# An antibody Fv against the ribonuclease P protein

The target is the protein component of ribonuclease P from Bacillales: MQKSLRLRNRADFSRVYRHGKSFANHQFVVYWFRKKEVEQFRVGISVSKKVGNAVVRNRMRRLVKEIVRHHEADLIQHVDLVFIVRKGALNMPYKELERSILHVLRKASLLSSSRR

The starting Fv, numbered sequentially along its heavy (H:) and light (L:) chains, is: VH: QVQLQQSDAELVKPGASVKISCKASGYTFSYHEMHWAKQKPEQGLEWIGYIDVFDGDTKYNEKFKGKATLTADKSSSTAYMQLNSLTSEDSAVYFCKRLKTFHWGQGTTLTVSS VL: DIQMTQSPASLSVSVGETVTITCRASENIDDALAWYQQKQGKSPQLLVYAGSVLEDGVPSRFSGSGSGTQYSLKINSLQSEDFGSYYCQHEEDSILTFGGGTRLEIK

Structure prediction before any mutation:
């Protein structure tokens, strides 16, 4: 995922939490905040310490980044998003994590409605 | 809008127990933590602990272990704090609050008096 | 455990003055700090989060600054409605730590 599409500083995460909306399933919480100034979108990823040690959490962060990267064209514009990875995501294979991420994005109406 | 509505003020006798409620609205209660804090008159804020409503996990400030018990009822979107073996040192205002969104309940005043 | 040392404990000042309140952390907290105002008998009200982000609707005479272990709340041109108590709050791993508070009184 390109650096320009990453939400990285604490102020931006906190703003999304404070002023945004949220939806959750057993594996993820997604927070989002509509922001005109964001040309495309920005994505932040937070991994709960309940998921595991630093090695496990970093692996989970990398998997979520890769899944979101593969679906960049399907995300709505002008939004900041934060994924919180829950313990329920632990030990899930890539395809199941992908299905779960798409589930929360769809339920939160964060996917573009265009289909071909 | 996130709102945290706490139960009314309590006047109780030493040695009794009390259960303070915090009813949540404006977000999905069962996905998030609920935190509790104590404030004695003319004193600062002390963190009591939290309940993670998702899995029922709790964490307590060591000073409040054995004093406070945190629970939640997902069906009513209500968090509870029970305080046991009350003494005059437990007389305070108690707040529930959300962590990431900085929202606070209005507070519940507890007076422990004979 | 991280400790938060807030100073001063109290101030007596006049309307129109500039006030600075500080919180010092025992270790680097990486801007994980919020400031609250609390009126007597009320719940804390958020002023600043993430060290320096002013909450919507808070007057611009309030500002937060700092980094690492040292953080400040500044009130320029104090107004009569600004009297009350002020607290900093740090969070790490779902553990909350409050500063000791600052009572701001009219002179």
């Amino acid at each position: 995922m390109q650096k320009s599409l990453r939400l990285r500083n604490r102020a931006d995460f906190s703003r999304v939490y404070r002023h945004g909306k949220s939806f959750a399933n057993h594996q993820f919480v997604v927070y989002w905040f509509r922001k005109k100034e964001v040309e495309q979108f920005r994505v932040g990823i937070s991994v709960s310490k309940k998921v595991g040690n630093a090695v496990v959490r970093n692996r989970m962060r990398r998997l979520v980044k890769e899944i979101v990267r593969h679906h960049e064209a399907d995300l709505i514009q002008h939004v900041d998003l934060v994924f919180i990875v829950r313990k329920g995501a632990l030990n899930m294979p890539y395809k199941e994590l992908e299905r779960s991420i798409l589930h929360v994005l769809r339920k939160a109406s964060l996917l573009s409605s265009s289909r071909r | 809008q996130v709102q945290l509505q706490q139960s009314d003020a309590e006047l109780v006798k030493p040695g009794a127990s009390v259960k303070i409620s915090c009813k949540a609205s404006g977000y999905t209660f069962s996905y998030h933590e609920m935190h509790w804090a104590k404030q004695k008159p003319e004193q600062g804020l002390e963190w009591i602990g939290y309940i993670d409503v998702f899995d029922g996990d709790t964490k307590y400030n060591e000073k409040f272990k054995g004093k406070a018990t945190l629970t939640a009822d997902k069906s009513s979107s209500t968090a509870y704090m029970q305080l046991n073996s009350l003494t005059s040192e437990d007389s305070a205002v108690y707040f529930c609050k959300r962590l990431k969104t900085f929202h606070w309940g209005q507070g519940t005043t507890l007076t422990v008096s004979s | 455990d991280i400790q938060m040392t807030q100073s001063p404990a109290s101030l007596s000042v006049s309307v129109g003055e500039t006030v600075t309140i500080t919180c010092r952390a025992s270790e680097n907290i990486d801007d994980a700090l919020a400031w609250y105002q609390q009126k007597q008998g009320k719940s804390p009200q958020l002023l600043v989060y993430a060290g320096s982000v002013l909450e919507d609707g808070v007057p611009s005479r309030f500002s937060g600054s700092g980094s690492g272990t040292q953080y400040s709340l500044k009130i320029n041109s104090l107004q009569s409605e600004d009297f009350g108590s002020y607290y900093c709050q740090h969070e790490e791993d779902s553990i909350l730590t409050f500063g000791g508070g600052t009572r701001l009184e009219i002179k």

Every structure and binding effect here is predicted by computation rather than measured.

## The heavy chain's third loop

We begin with H:F102G, and predicted affinity is much lower. H:Phe102 only grazes the target's Arg18, yet with glycine there, no convincing complex emerges. So faint a contact hardly explains this; perhaps the ring supports the loop.

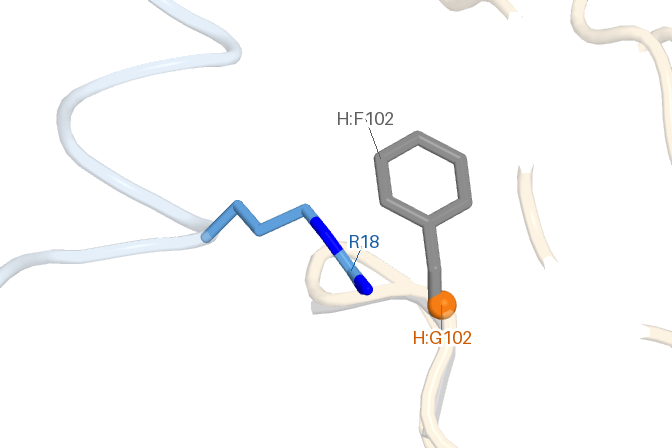
H:F102G beside target Arg18, with the old side chain gray, the new one orange and target residues blue. Only one of the repeated predictions is pictured each time, with dashes for its possible hydrogen bonds; the text goes by what most predictions agree on, which may be fewer bonds.

Back on the starting design, H:K100S + L:D56T is strongly disfavored by the calculation. In CDR-H3, H:Lys100 lies against the target's Tyr17 and Ile84, while L:Asp56, in CDR-L2, touches its His19. The variant has no reliable pose. Serine may be too short to cover that greasy patch, but we cannot separate the swaps.

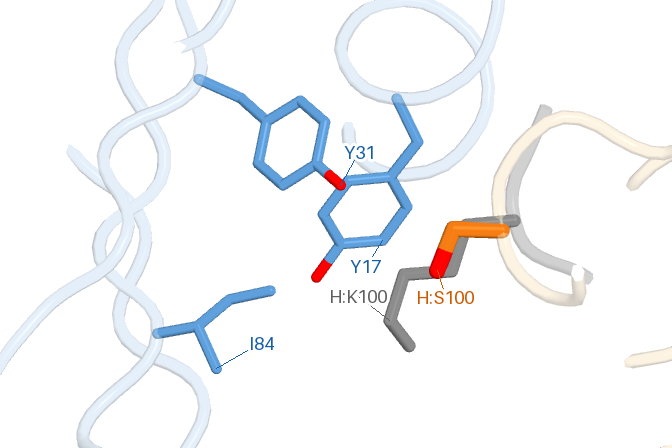
H:K100S with target Tyr17, Tyr31 and Ile84.

With H:R98V, predicted affinity is lower. The arginine just brushes the target's Tyr31, and valine makes no lasting contact. H:His103 gains a hydrogen bond to target Arg18, but H:Lys100 leaves Ile84, suggesting that the arginine helps position its neighbors.

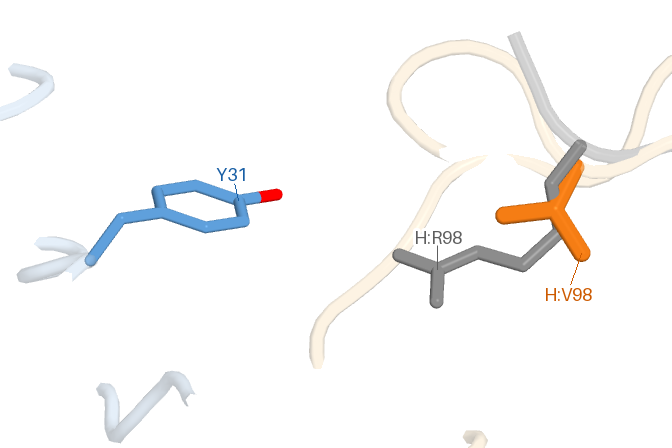
H:R98V near target Tyr31.

## Around the heavy chain's first and second loops

The calculation disfavors H:D55G + L:I29V. In CDR-H2, H:Asp55 forms a salt bridge with the target's Lys50, which glycine cannot replace. Position L:29, in CDR-L1, skims target Arg10 with either side chain. The missing charge is the likelier cause, though it is not tested alone.

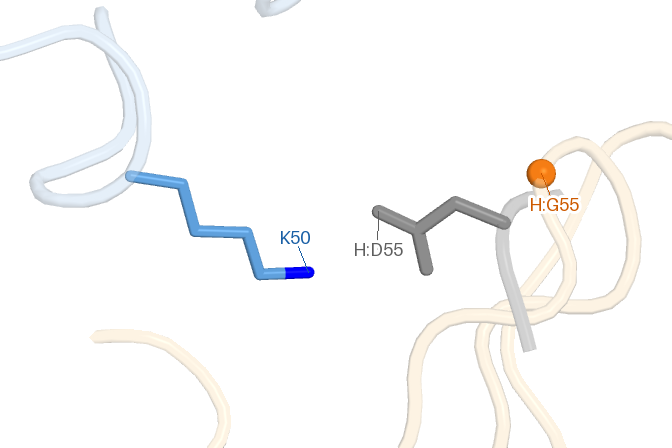
H:D55G with target Lys50.

Now take H:Y31Q, where predicted affinity is far lower. This CDR-H1 tyrosine rests on the target's Ala24 and Arg86, hydrogen-bonding with both. Glutamine keeps the Ala24 contacts and adds Phe23, and H:Lys100 picks up target Tyr31, but Arg86 is lost. The broad ring seems to span this surface better than a flexible amide.

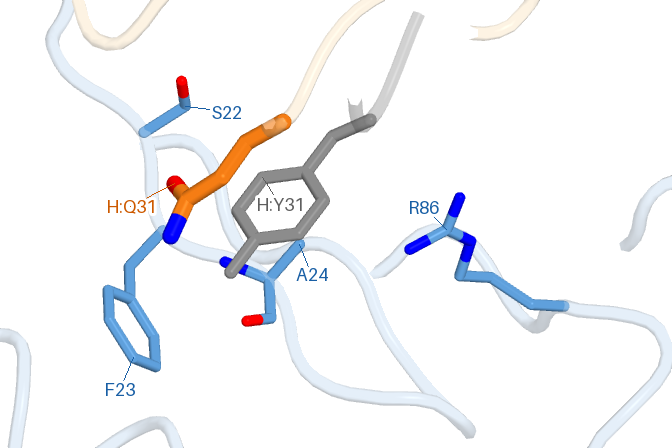
H:Y31Q among target Ser22, Phe23, Ala24 and Arg86.

H:D57E leaves predicted affinity about the same. Both acids form a salt bridge with target Lys50, and the longer glutamate also leans against it. This CDR-H2 position apparently accepts either length. The starting design remains the best design so far.

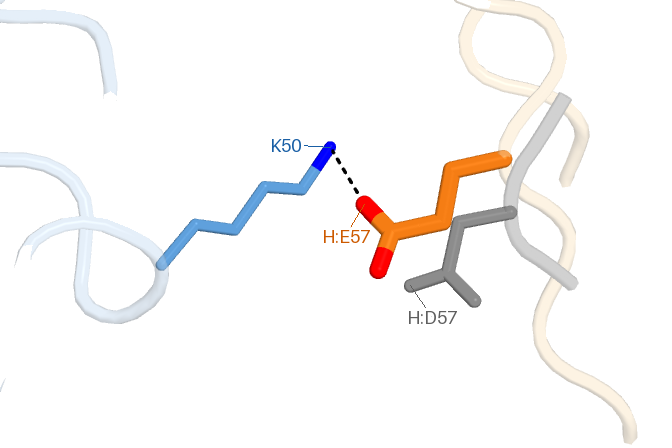
H:D57E with target Lys50.

For H:D55E + H:T101G, predicted affinity is much lower. Here, lengthening the acid loses the Lys50 salt bridge, leaving a glancing contact with target Lys87. Glycine in CDR-H3 preserves threonine's backbone hydrogen bond to target Arg18. Elsewhere, H:Tyr31 loses its bond to Arg86, and H:Lys100 trades Ile84 for target Tyr31. A misplaced charge or a looser loop could be responsible.

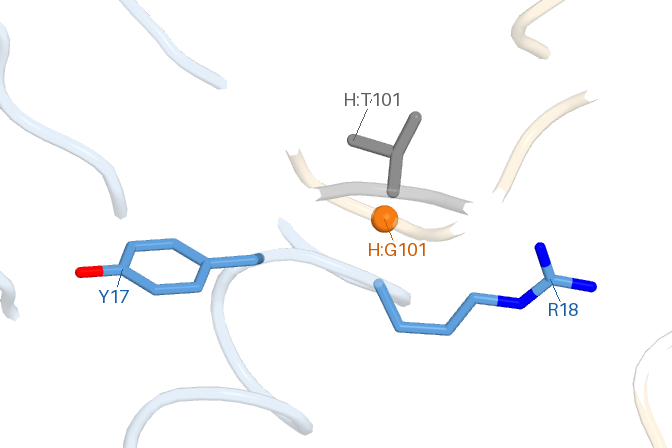
H:T101G beside target Tyr17 and Arg18.

The pair H:D52Y + L:D31W is heavily disfavored by the calculation. H:Asp52, in CDR-H2, pairs with target Lys50, while L:Asp31, in CDR-L1, sits just within reach of Arg10. With aromatic rings in their place, the model finds no dependable pose. Lost charge and added bulk are both plausible causes on this basic surface.

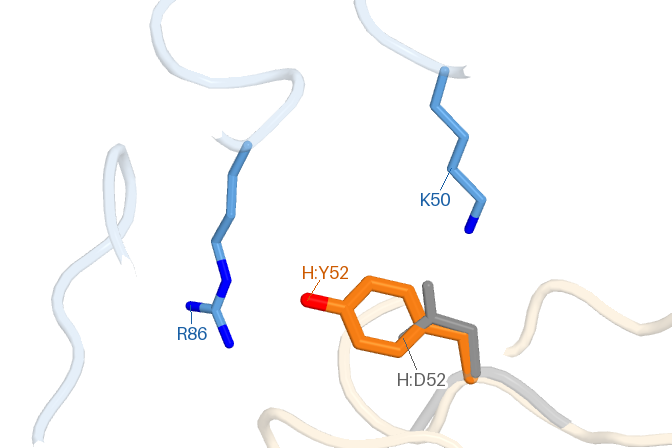
H:D52Y, laid onto the earlier design's pose, with target Lys50 and Arg86.

## The light chain's second and third loops

Predicted affinity is lower with L:V53N + L:D56Y, both in CDR-L2. Asparagine touches the target's Ala11 as valine does, though a polar amide may suit that methyl group less. Tyrosine gives up aspartate's contact with target His19, and L:Glu55 loses its hydrogen bond there. Gains elsewhere, including a salt bridge from H:Asp52 to Arg86, evidently do not compensate.

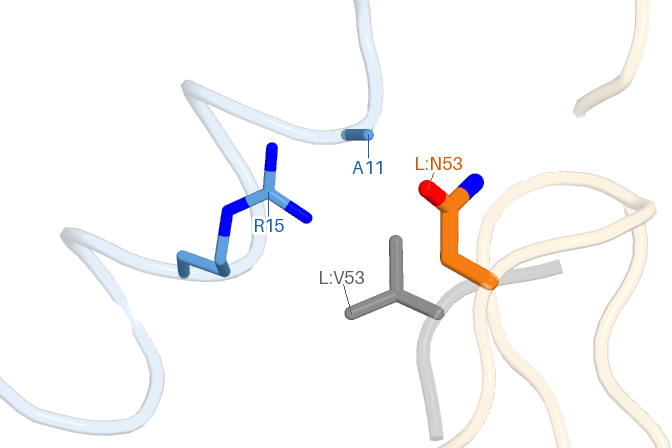
L:V53N with target Ala11 and Arg15.

Next comes L:Y49R, which the calculation strongly disfavors. This framework tyrosine lies against the target's Ser14 and Arg15, whereas arginine scarcely reaches them. The pose moves, and the binder loses contacts with Arg18, Ile84 and Arg86. A positive charge is probably unwelcome beside this arginine-rich helix.

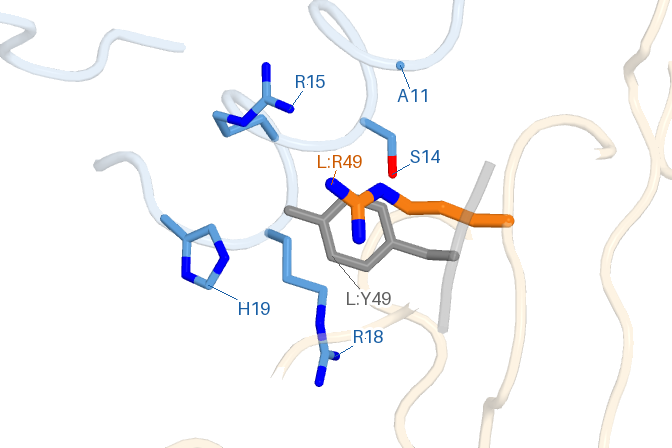
L:Y49R with target Ala11, Ser14, Arg15, Arg18 and His19.

With L:D56P + L:D93Y, predicted affinity is higher. Proline drops the contact with target His19. In CDR-L3, aspartate's salt bridge to target Lys49 gives way to a tyrosine nestled against Tyr17, Ser48 and Ile84.

The binder settles differently, too. H:Asp52 pairs with Arg86, H:Tyr31 reaches Ser22, and H:Phe54 meets Ala24. Meanwhile, H:Lys100 leaves Ile84, and the backbone hydrogen bonds from H:Tyr31 to Arg86 and H:Thr101 to Arg18 disappear. Covering nonpolar surface with the new ring plausibly helps, although the swaps arrive together. We carry both forward as the best design so far.

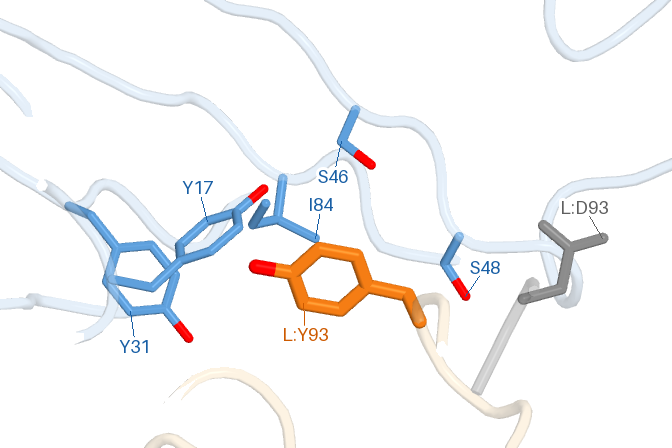
L:D93Y with target Tyr17, Tyr31, Ser46, Ser48 and Ile84, the old binder laid onto the new pose.

## Facing the target's strands and nearby loops

On that background, H:H32V gives a much lower predicted affinity. The CDR-H1 histidine hydrogen-bonds to the target's Ser22 and Tyr31 and presses against that tyrosine. Valine's side chain cannot make such bonds, which may be why no credible pose appears.

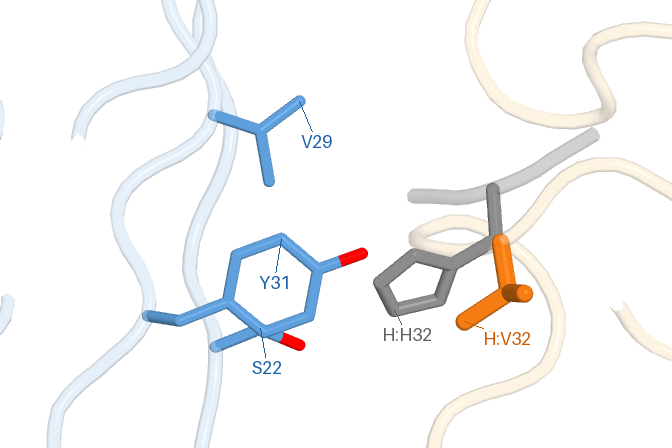
H:H32V, laid onto the earlier design's pose, with target Ser22, Val29 and Tyr31.

H:K100L is favored by the calculation. In the current pose, lysine touches target Tyr17 but holds its positive charge close to Arg10. Leucine keeps the Tyr17 contact without that charge. We can infer that this site prefers a substantial, neutral side chain, consistent with the earlier serine variant. Leucine joins the best design so far.

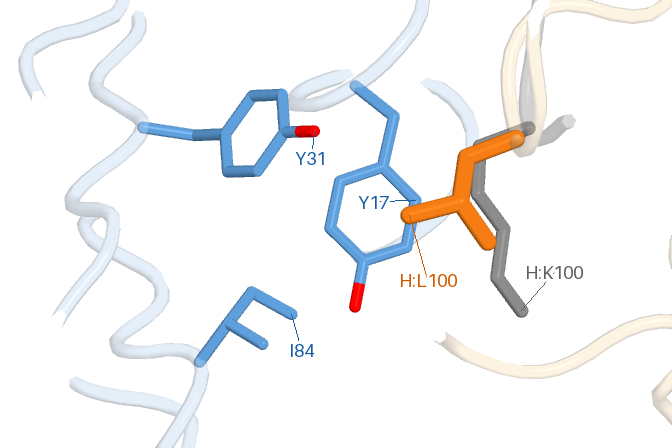
H:K100L with target Tyr17, Tyr31 and Ile84.

Predicted affinity is far lower for L:Y93H. Tyrosine now hydrogen-bonds to target Arg86 and makes a backbone hydrogen bond with Ser48. Histidine still touches Ser48 and Ile84 but loses those bonds, despite the binder's renewed contacts with Arg15 and Arg18. This single swap suggests that tyrosine's reach and hydroxyl matter.

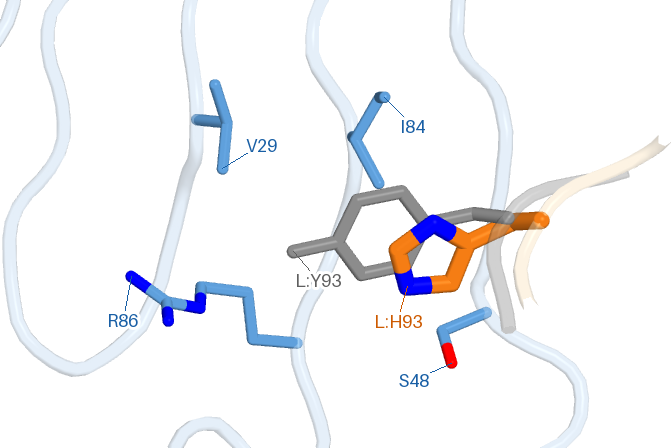
L:Y93H among target Val29, Ser48, Ile84 and Arg86.

The calculation sees little difference with H:F54I. This CDR-H2 phenylalanine covers the target's Ala24, Asn25, His26 and Arg86. Isoleucine keeps all but His26, and H:Glu33 gains a salt bridge to target Lys50. A sizable hydrophobic group seems sufficient, and phenylalanine stays.

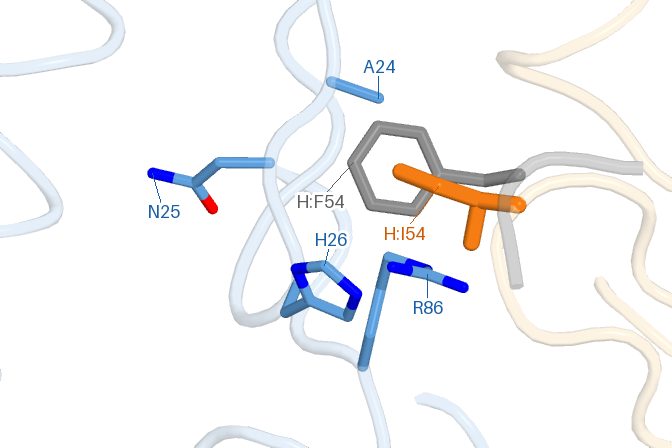
H:F54I with target Ala24, Asn25, His26 and Arg86.

H:L100G + L:Y93D is strongly disfavored by the calculation. Glycine removes the leucine resting on target Tyr17, and aspartate replaces the ring that engages Ser48, Ile84 and Arg86. No trustworthy pose remains. This fits a need for bulk at both positions, without showing which matters more.

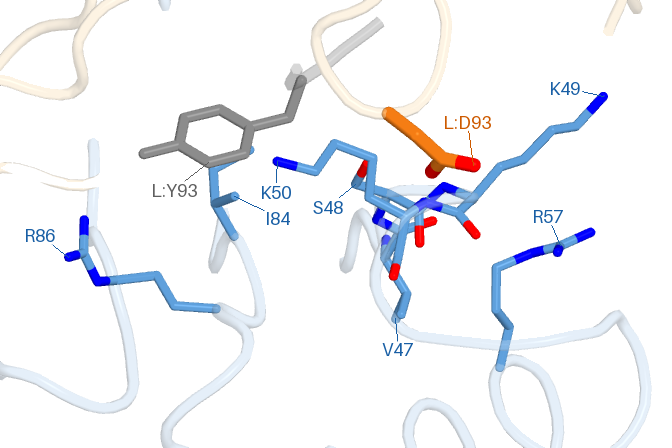
L:Y93D, laid onto the earlier design's pose, with target Val47, Ser48, Lys49, Lys50, Arg57, Ile84 and Arg86.

## What this target wants

The best design overall carries H:K100L + L:D56P + L:D93Y. Its interface is modelled with confidence, and its predicted affinity is far higher than at the start.

Its sequence is: VH: QVQLQQSDAELVKPGASVKISCKASGYTFSYHEMHWAKQKPEQGLEWIGYIDVFDGDTKYNEKFKGKATLTADKSSSTAYMQLNSLTSEDSAVYFCKRLLTFHWGQGTTLTVSS VL: DIQMTQSPASLSVSVGETVTITCRASENIDDALAWYQQKQGKSPQLLVYAGSVLEPGVPSRFSGSGSGTQYSLKINSLQSEDFGSYYCQHEEYSILTFGGGTRLEIK

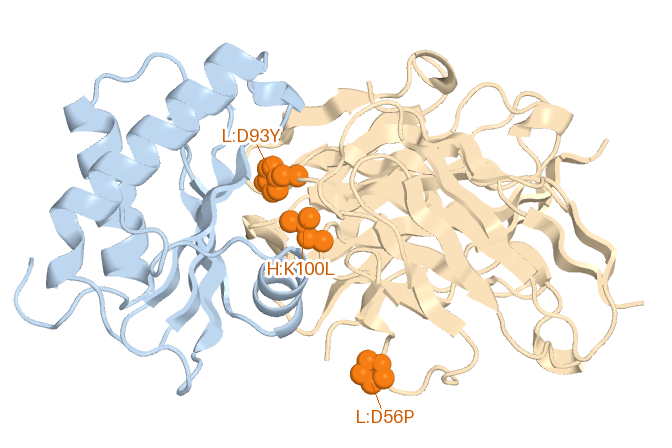
The final complex, with the target pale blue, the binder pale orange and the changed side chains as orange spheres.

The predictions favor nonpolar cover for the target's Tyr17 and Ile84, supplied by leucine at H:100 and tyrosine at L:93, which also bonds to Arg86. Along the target's strands, they favor tyrosine at H:31, a hydrogen-bonding histidine at H:32, and phenylalanine or isoleucine at H:54. They also favor keeping L:Tyr49 against target Ser14, along with H:Arg98 and H:Phe102, which may act as supports.

Around these, acids meet the basic surface. In the final model, H:Asp52 and H:Asp55 pair with target Arg86, H:Asp57 with Lys87, L:Glu27 with Lys49, and L:Glu55 with Arg18. The calculations argue against positive charge at H:100 or L:49, against shrinking the ring at L:93, and, with less certainty because those swaps come in pairs, against tiny residues at H:100 or disturbing the aspartates at H:52 and H:55.